Side-chain swaps in a minibinder against a PilT domain protein

The target is the PilT protein domain protein from Arcanobacterium haemolyticum.

Target sequence: MIYLDTSAAAKLFLPESGTERVKGYLRSGETIVSSTLLRTELIRTLVRSLDSVVEHTLIPDYVDALLPAITLISVSDPILSQSEGILGHSKTLDALHIATALSVNSSGDPVKILTFDKNFAACAKRCGFDVLET

Starting binder: SERERRREARRNMSPEERAELRARMRFRLAVYRFALDLVDPDGVSEETYAEEEDLQEKTIEALLDGDDDAAEEYRRRLREVLRRRR

In silico complex, binder last:
């Protein structure tokens, strides 16, 4: 399984380094998983990154084309409780993503983290996740 | 209003600014098509691909022209065509 965070998903839509690396992982044939938080976070990221009001009109269309390729996990009460127990200095959203990744992690299909956020990557490694090379 | 702001921005846009905005929107259009192919790897007929591409191009041009009603109609038709992918 590949857990896709907002920083990695955003690489698809912004002309930055890393776009082709993310596309390669998404074509791997592995199940792509994330939180239902991803839609909102990704839309807000693209709104901040695109300066033209004309471009903003299509942002939901772009995001909604991608989301069917991703298994989205709801933020349940167990995930909220799990996130509260993530030790160390981490942002609330990072702890929620880690708790979501923990909720689907298994020995039969272990979760690997795809992210360009160094703080999130460090948090994931402390929790025992492999972090994919970017 | 949002419509009025878009129309004013387009009236003030130089040919170079318009071309740059079109290029950015076309970049994301290519990623949009990557996402569609990822969801449906078997794809669709060449005729359906051509219909999708035509509607996507018309949407971009309508937005650049400030024809928000036409852009919304093309987006609606595109969503209908995309529902045929299963």

Nothing here is measured experimentally; structures and binding effects alike are computational predictions.

1. Is L21M+V31W+A35Y+V39M worth synthesizing for tighter binding? In the starting parent, these binder helix 2 residues touch target V54/E55, L12/F13, L66 and P68/A69, respectively. Result: No, it is predicted to bind far worse. No reliable pose emerges, possibly because the large rings at 31 and 35 crowd the interface.

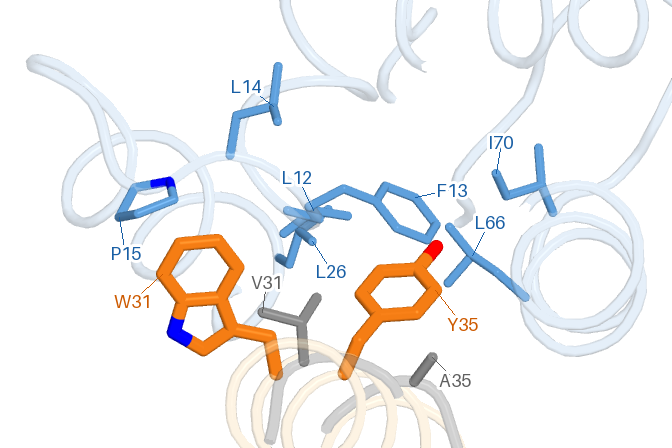
Binder V31W+A35Y near target L12, F13 and L66, with old side chains gray, new ones orange and target residues blue. Only one of the repeated predictions is pictured each time, with dashes for its possible hydrogen bonds; the text counts only contacts that most of the models share.

2. Will F34E+Q56E+V81A let the binder engage more strongly? Binder F34 rests on target L12, K23, L26 and R27; the other two lack steady contacts. Result: Yes, more strongly in the model, and this becomes the parent. The binder shifts, its E56 hydrogen-bonding to target Y62 and its E34 grazing target K23. The new bond may help, as may an acid near a basic patch.

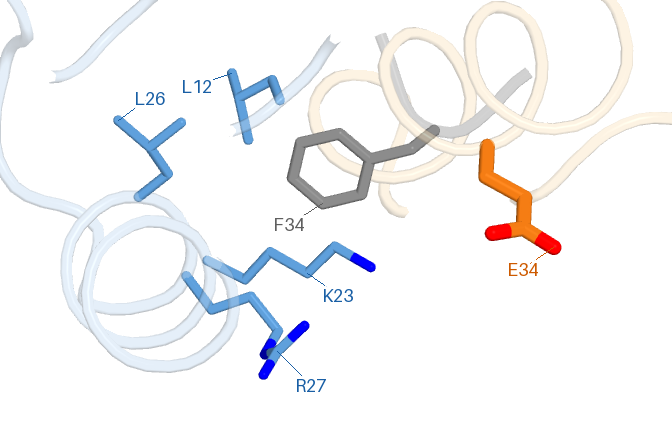
Binder F34E near target L12, K23, L26 and R27.

3. If M25R+R28L+L29Y+L63H were made, would binding suffer? Binder R28 touches target L50 and salt-bridges target E55; the others cover target V54, T57, L58 and Y62. Result: Yes, predicted binding suffers greatly. In a shifted pose, binder L28 and Y29 meet target Y62, and binder H63 hydrogen-bonds to target E55, probably a poor substitute for the salt bridge.

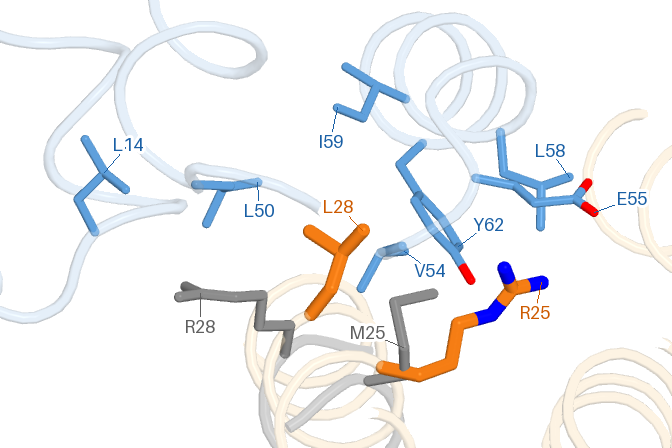
Binder M25R+R28L near target L50, V54, E55 and Y62.

4. Is L21K+E34A+L38Q+R79A an improvement over the parent? The old residues meet target V54/E55, K23 (lightly), K23/L26/R27 and D61, respectively. Result: No, it is a predicted step backward. Binder Q38 hydrogen-bonds to target R27, but K21 and A34 of the binder make no steady contact, and salt bridges to target D61 and E55 are lost. These losses likely outweigh the new bond.

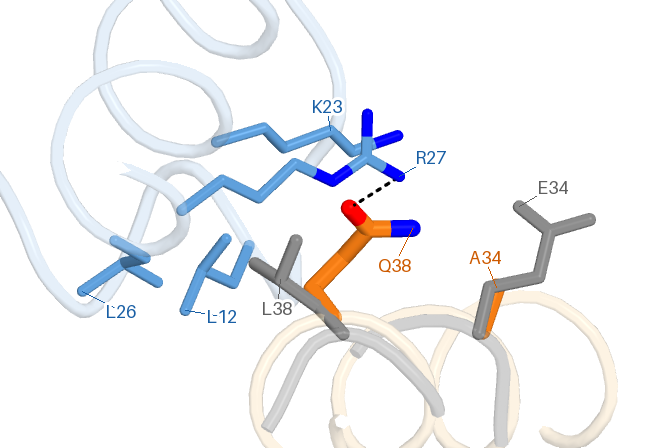
Binder L38Q+E34A near target K23, L26 and R27.

5. Does R24L+A35F+L64A+R75L lose affinity? Binder R24 and R75 pair with target E55 and D61, binder A35 touches target L12, and binder L64 has no steady partner. Result: Yes, much predicted affinity is lost. The model cannot place the binder reliably, perhaps because both arginine salt bridges are removed while position 35 grows.

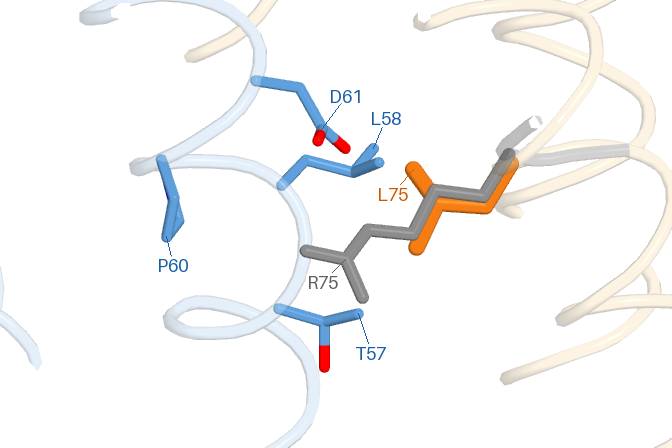
Binder R75L, overlaid on the parent's pose, near target T57, L58 and D61.

6. Should M25L+E56I+L78H be avoided? Binder M25 touches target V54, while target Y62 hydrogen-bonds to binder E56 and lies against binder L78. Result: Yes, computed binding drops sharply. Binder L25 gains contacts, but binder I56 only brushes target Y62, and binder H78 meets target D61 instead. Disturbing the tyrosine's partners may be the cost.

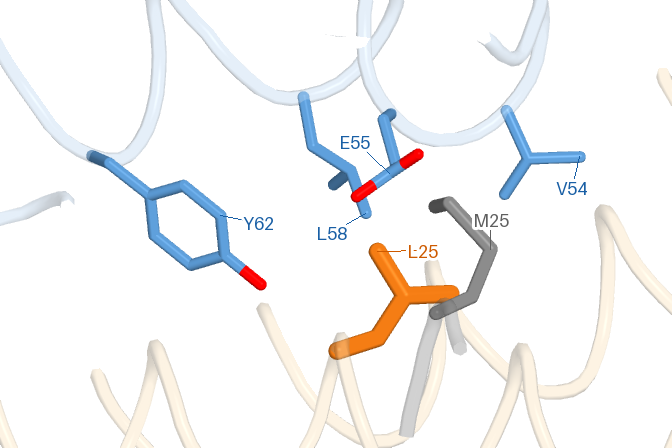
Binder M25L near target V54, E55, L58 and Y62.

7. Is R28A+L29F+L38D+R79K worth making for tighter binding? The old residues contact target L50/E55, L58/Y62, K23/L26/R27 and D61, respectively. Result: No, it is expected to bind far worse. The binder moves, and its D38 salt-bridges target R27 while the other three disengage. That ion pair probably cannot repay the lost bridges and hydrophobic packing.

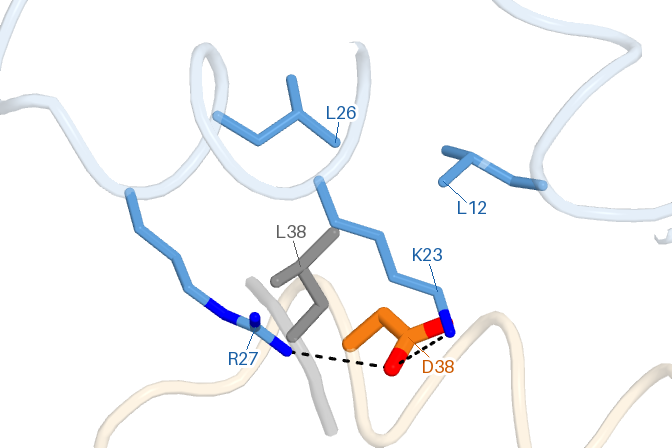
Binder L38D near target K23, L26 and R27.

8. Will R24H+Y32F+R33M strengthen the binder's grip? Binder R24 pairs with target E55, binder Y32 touches target F13/Y62, and binder R33 grazes target Y62. Result: No, the predicted grip is much weaker. Binder F32 keeps its partners and adds target I59, but binder H24 hardly reaches target E55. Histidine, shorter and mostly uncharged, may be a poor stand-in for arginine.

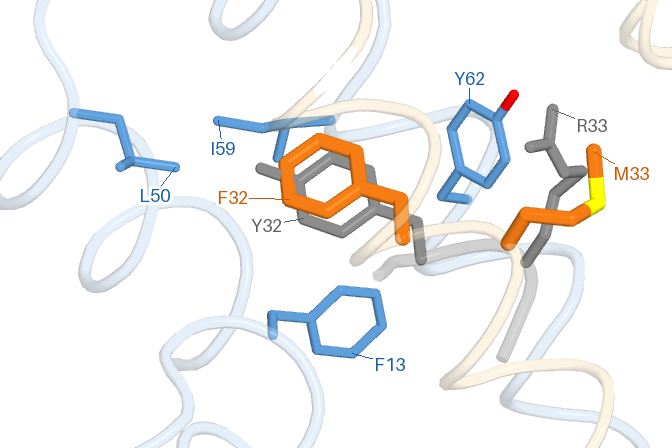
Binder Y32F+R33M near target F13, I59 and Y62.

9. Would binding suffer with Y32Q+L36F+L63M? These binder residues lie against target F13/Y62, Y62/A65/L66 and V54/T57, respectively. Result: No, it is predicted to hold about steady, and the parent stays. In a shifted pose, binder Q32 meets target A65, binder F36 meets target P68, and binder M63 adds target L58. New packing seems to offset what is lost.

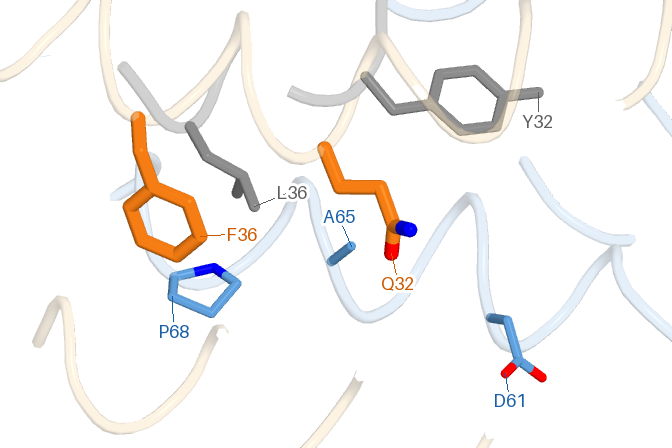
Binder Y32Q+L36F near target D61, A65 and P68, with the parent overlaid on the variant's pose.

10. Does R24Y+L29D+L36M+L78R improve on the parent? Binder R24 pairs with target E55, and all three leucines touch target Y62. Result: No, it is a large predicted step backward. No dependable pose is found; plausibly, charges at 29 and 78 are costly to bury, and a salt bridge goes too.

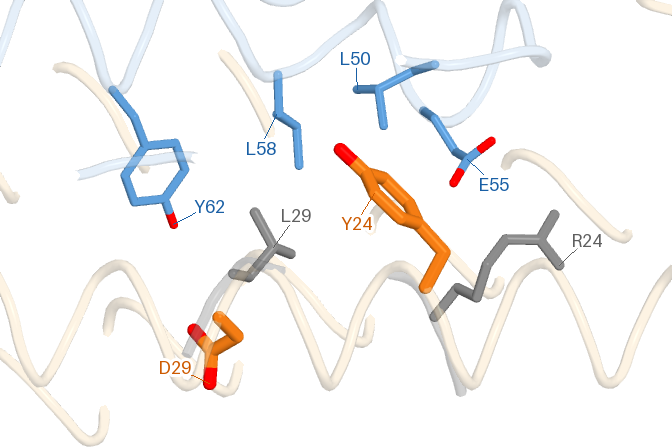
Binder R24Y+L29D, overlaid on the parent's pose, near target E55, L58 and Y62.

11. Does R18K+L38V+A50R+R86Y lose affinity? Binder L38 touches target K23, L26 and R27; the others lack steady contacts. Result: No, it gains predicted affinity and becomes the parent. Binder V38 keeps the same partners, while binder Y86 lies on target A65/P68 and hydrogen-bonds to that alanine's backbone. Positions 18 and 50 stay unengaged, so the terminal tyrosine may be helping, though no variant isolates it.

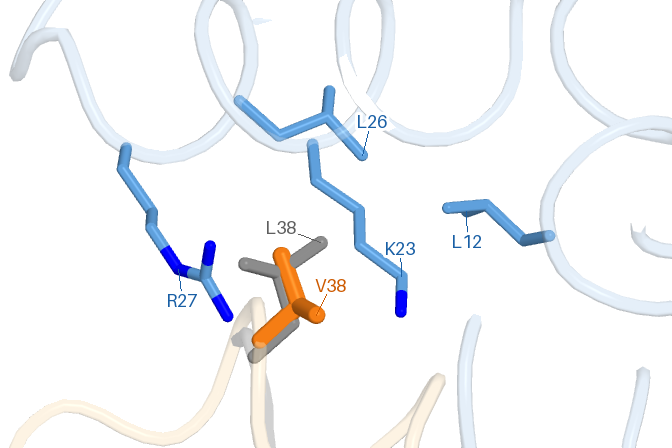
Binder L38V near target K23, L26 and R27.

12. Should V31W+R33L+V38G be avoided? The binder's valines touch target F13/P15 and K23/L26/R27, and its R33 skims target Y62. Result: Yes, predicted binding drops steeply. The binder finds no convincing placement. Tryptophan may again be too large at 31, and glycine both removes packing and tends to loosen a helix.

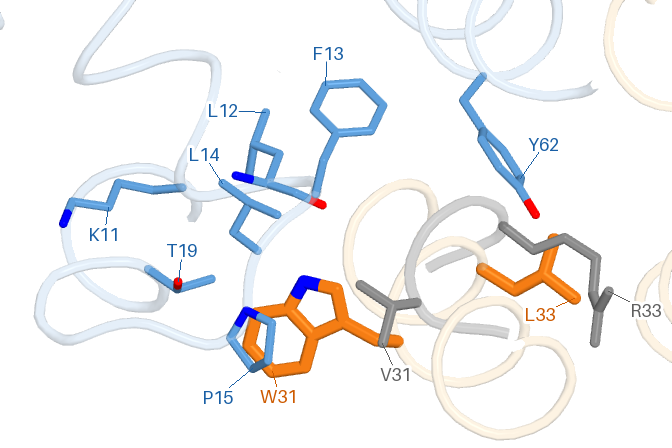
Binder V31W+R33L near target F13, P15 and Y62.

13. Is R10Y+Y32M+L36Y+L82Y worth synthesizing for higher affinity? The old residues contact target V54, F13/I59/Y62, Y62/A65/L66 and D61/Y62/A65, respectively. Result: No, it is predicted to bind far worse. The pose changes, binder Y36 reaches target L26/A69, and positions 32, 36 and 82 all leave target Y62. The bulkier rings may pry that cluster apart.

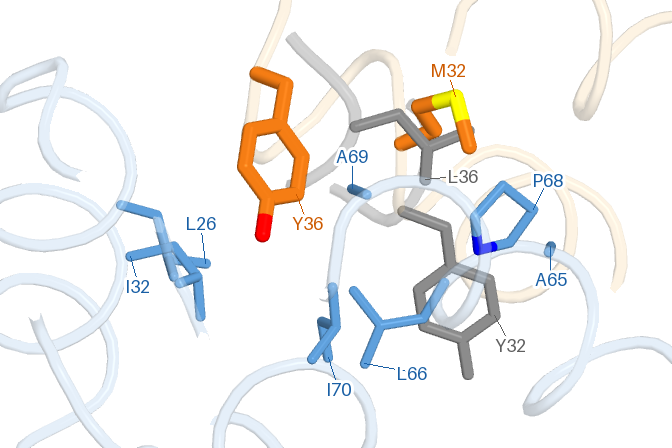
Binder L36Y+Y32M near target L26, A65 and A69, with the parent overlaid on the variant's pose.

14. Will M25L+V31I+A35L+E56M engage the target more strongly? The first three positions touch target V54/E55, F13/P15 and L12; binder E56 hydrogen-bonds to target Y62. Result: No, far less strongly in the model. Binder L35 adds target F13/L66, but binder I31 loses target F13, and the hydrogen bond disappears. Crowding, the missing bond or both may be responsible.

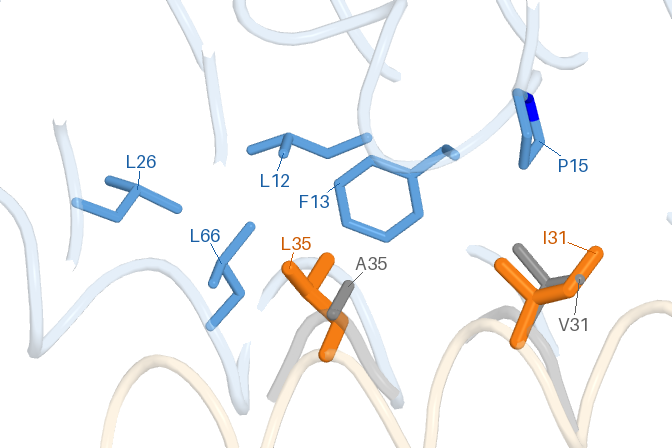
Binder A35L+V31I near target L12, F13, P15 and L66.

15. If R28Q+A35Q+L78D were made, would binding suffer? These binder residues meet target L50/E55, L12 and L58/Y62, respectively. Result: Yes, computed binding suffers badly. Binder Q35 hydrogen-bonds to target K23, but position 28 loses its salt bridge and binder D78 sits near target D61. Lost attraction and new repulsion likely dominate.

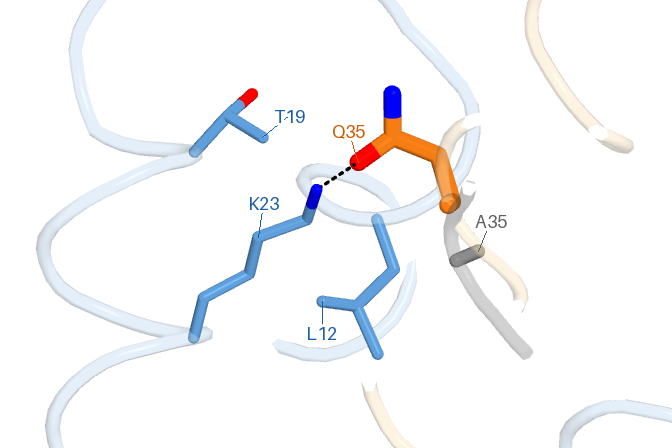
Binder A35Q near target L12, T19 and K23.

16. Is L21K+V31F+E56P+Y86M an improvement over the parent? The old residues engage target V54/E55, F13/P15, Y62 and A65/P68, respectively. Result: No, it is predicted to be a long step backward. Without a trustworthy pose, contacts cannot say why, but a ring at 31 and a proline within helix 3 are suspects.

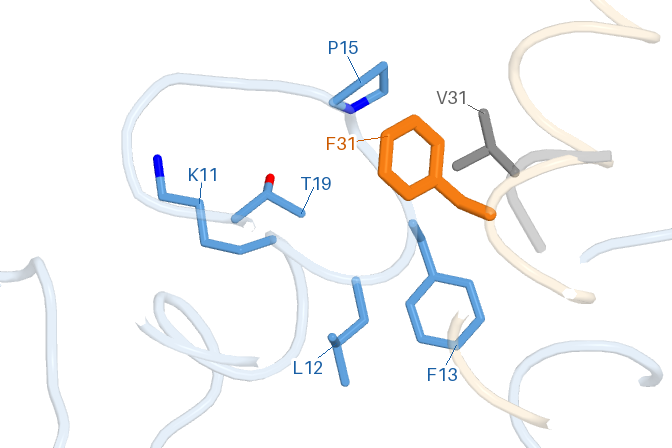
Binder V31F near target L12, F13 and P15.

17. Does M25R+V38Q+V39L+Y86H lose affinity? These binder residues touch target V54/E55, K23/L26/R27, L66/A69 and A65/P68, respectively. Result: Yes, predicted affinity falls greatly. Binder Q38 hydrogen-bonds to target R27 and binder H86 keeps the backbone bond, but positions 25, 38 and 86 release target V54, L26 and P68. Polar contacts apparently cannot replace that packing.

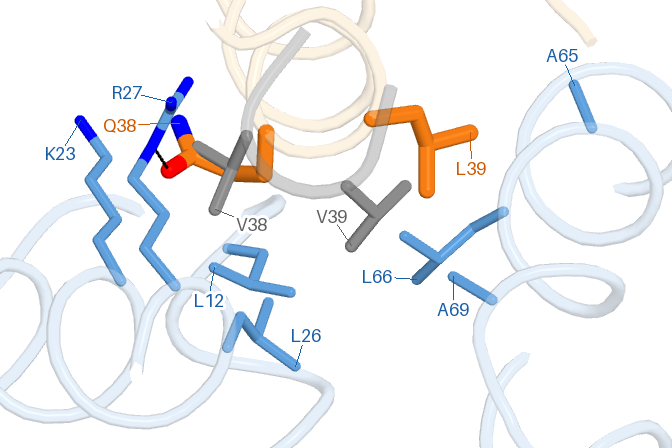
Binder V38Q+V39L near target K23, R27, L66 and A69.

The best design is variant 11, which carries F34E+Q56E+V81A and R18K+L38V+A50R+R86Y and is predicted to bind far better than the start.

Its sequence: SERERRREARRNMSPEEKAELRARMRFRLAVYREALDVVDPDGVSEETYREEEDLEEKTIEALLDGDDDAAEEYRRRLREALRRRY

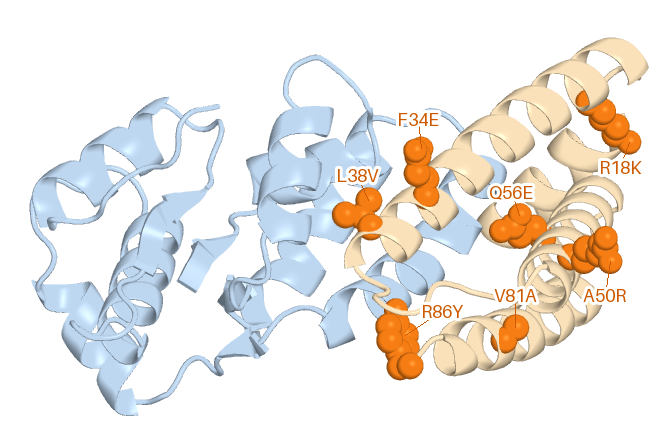
The final complex, with the target pale blue, the binder pale orange and side chains changed from the start as orange spheres.

What does this target want from a binder? Because swaps always come in groups, each preference is an inference. The predictions favor a hydrophobic face on binder helix 2: L21 and M25 on target V54, L29 and L36 around target Y62, and valines at 38 and 39 on target L26 and L66. From helix 4, binder L78 and L82 also close around that tyrosine. Binder Y32 joins them, though one variant replaces it along with binder L36 and L63 at little predicted cost.

Around this core, the predictions favor complementary polar groups: binder R24 and R28 for target E55, binder R75 and R79 for target D61, binder E34 for target K23, and binder E56 for target Y62. A tyrosine at binder position 86 extends the interface to target A65 and P68.

They also favor keeping binder V31 and A35 small, since every variant enlarging either fares far worse. The other swaps to avoid, on these predictions, remove the salt-bridging arginines or put polar or charged side chains at binder positions 21, 25, 29, 38 or 78, even where a new hydrogen bond or salt bridge forms.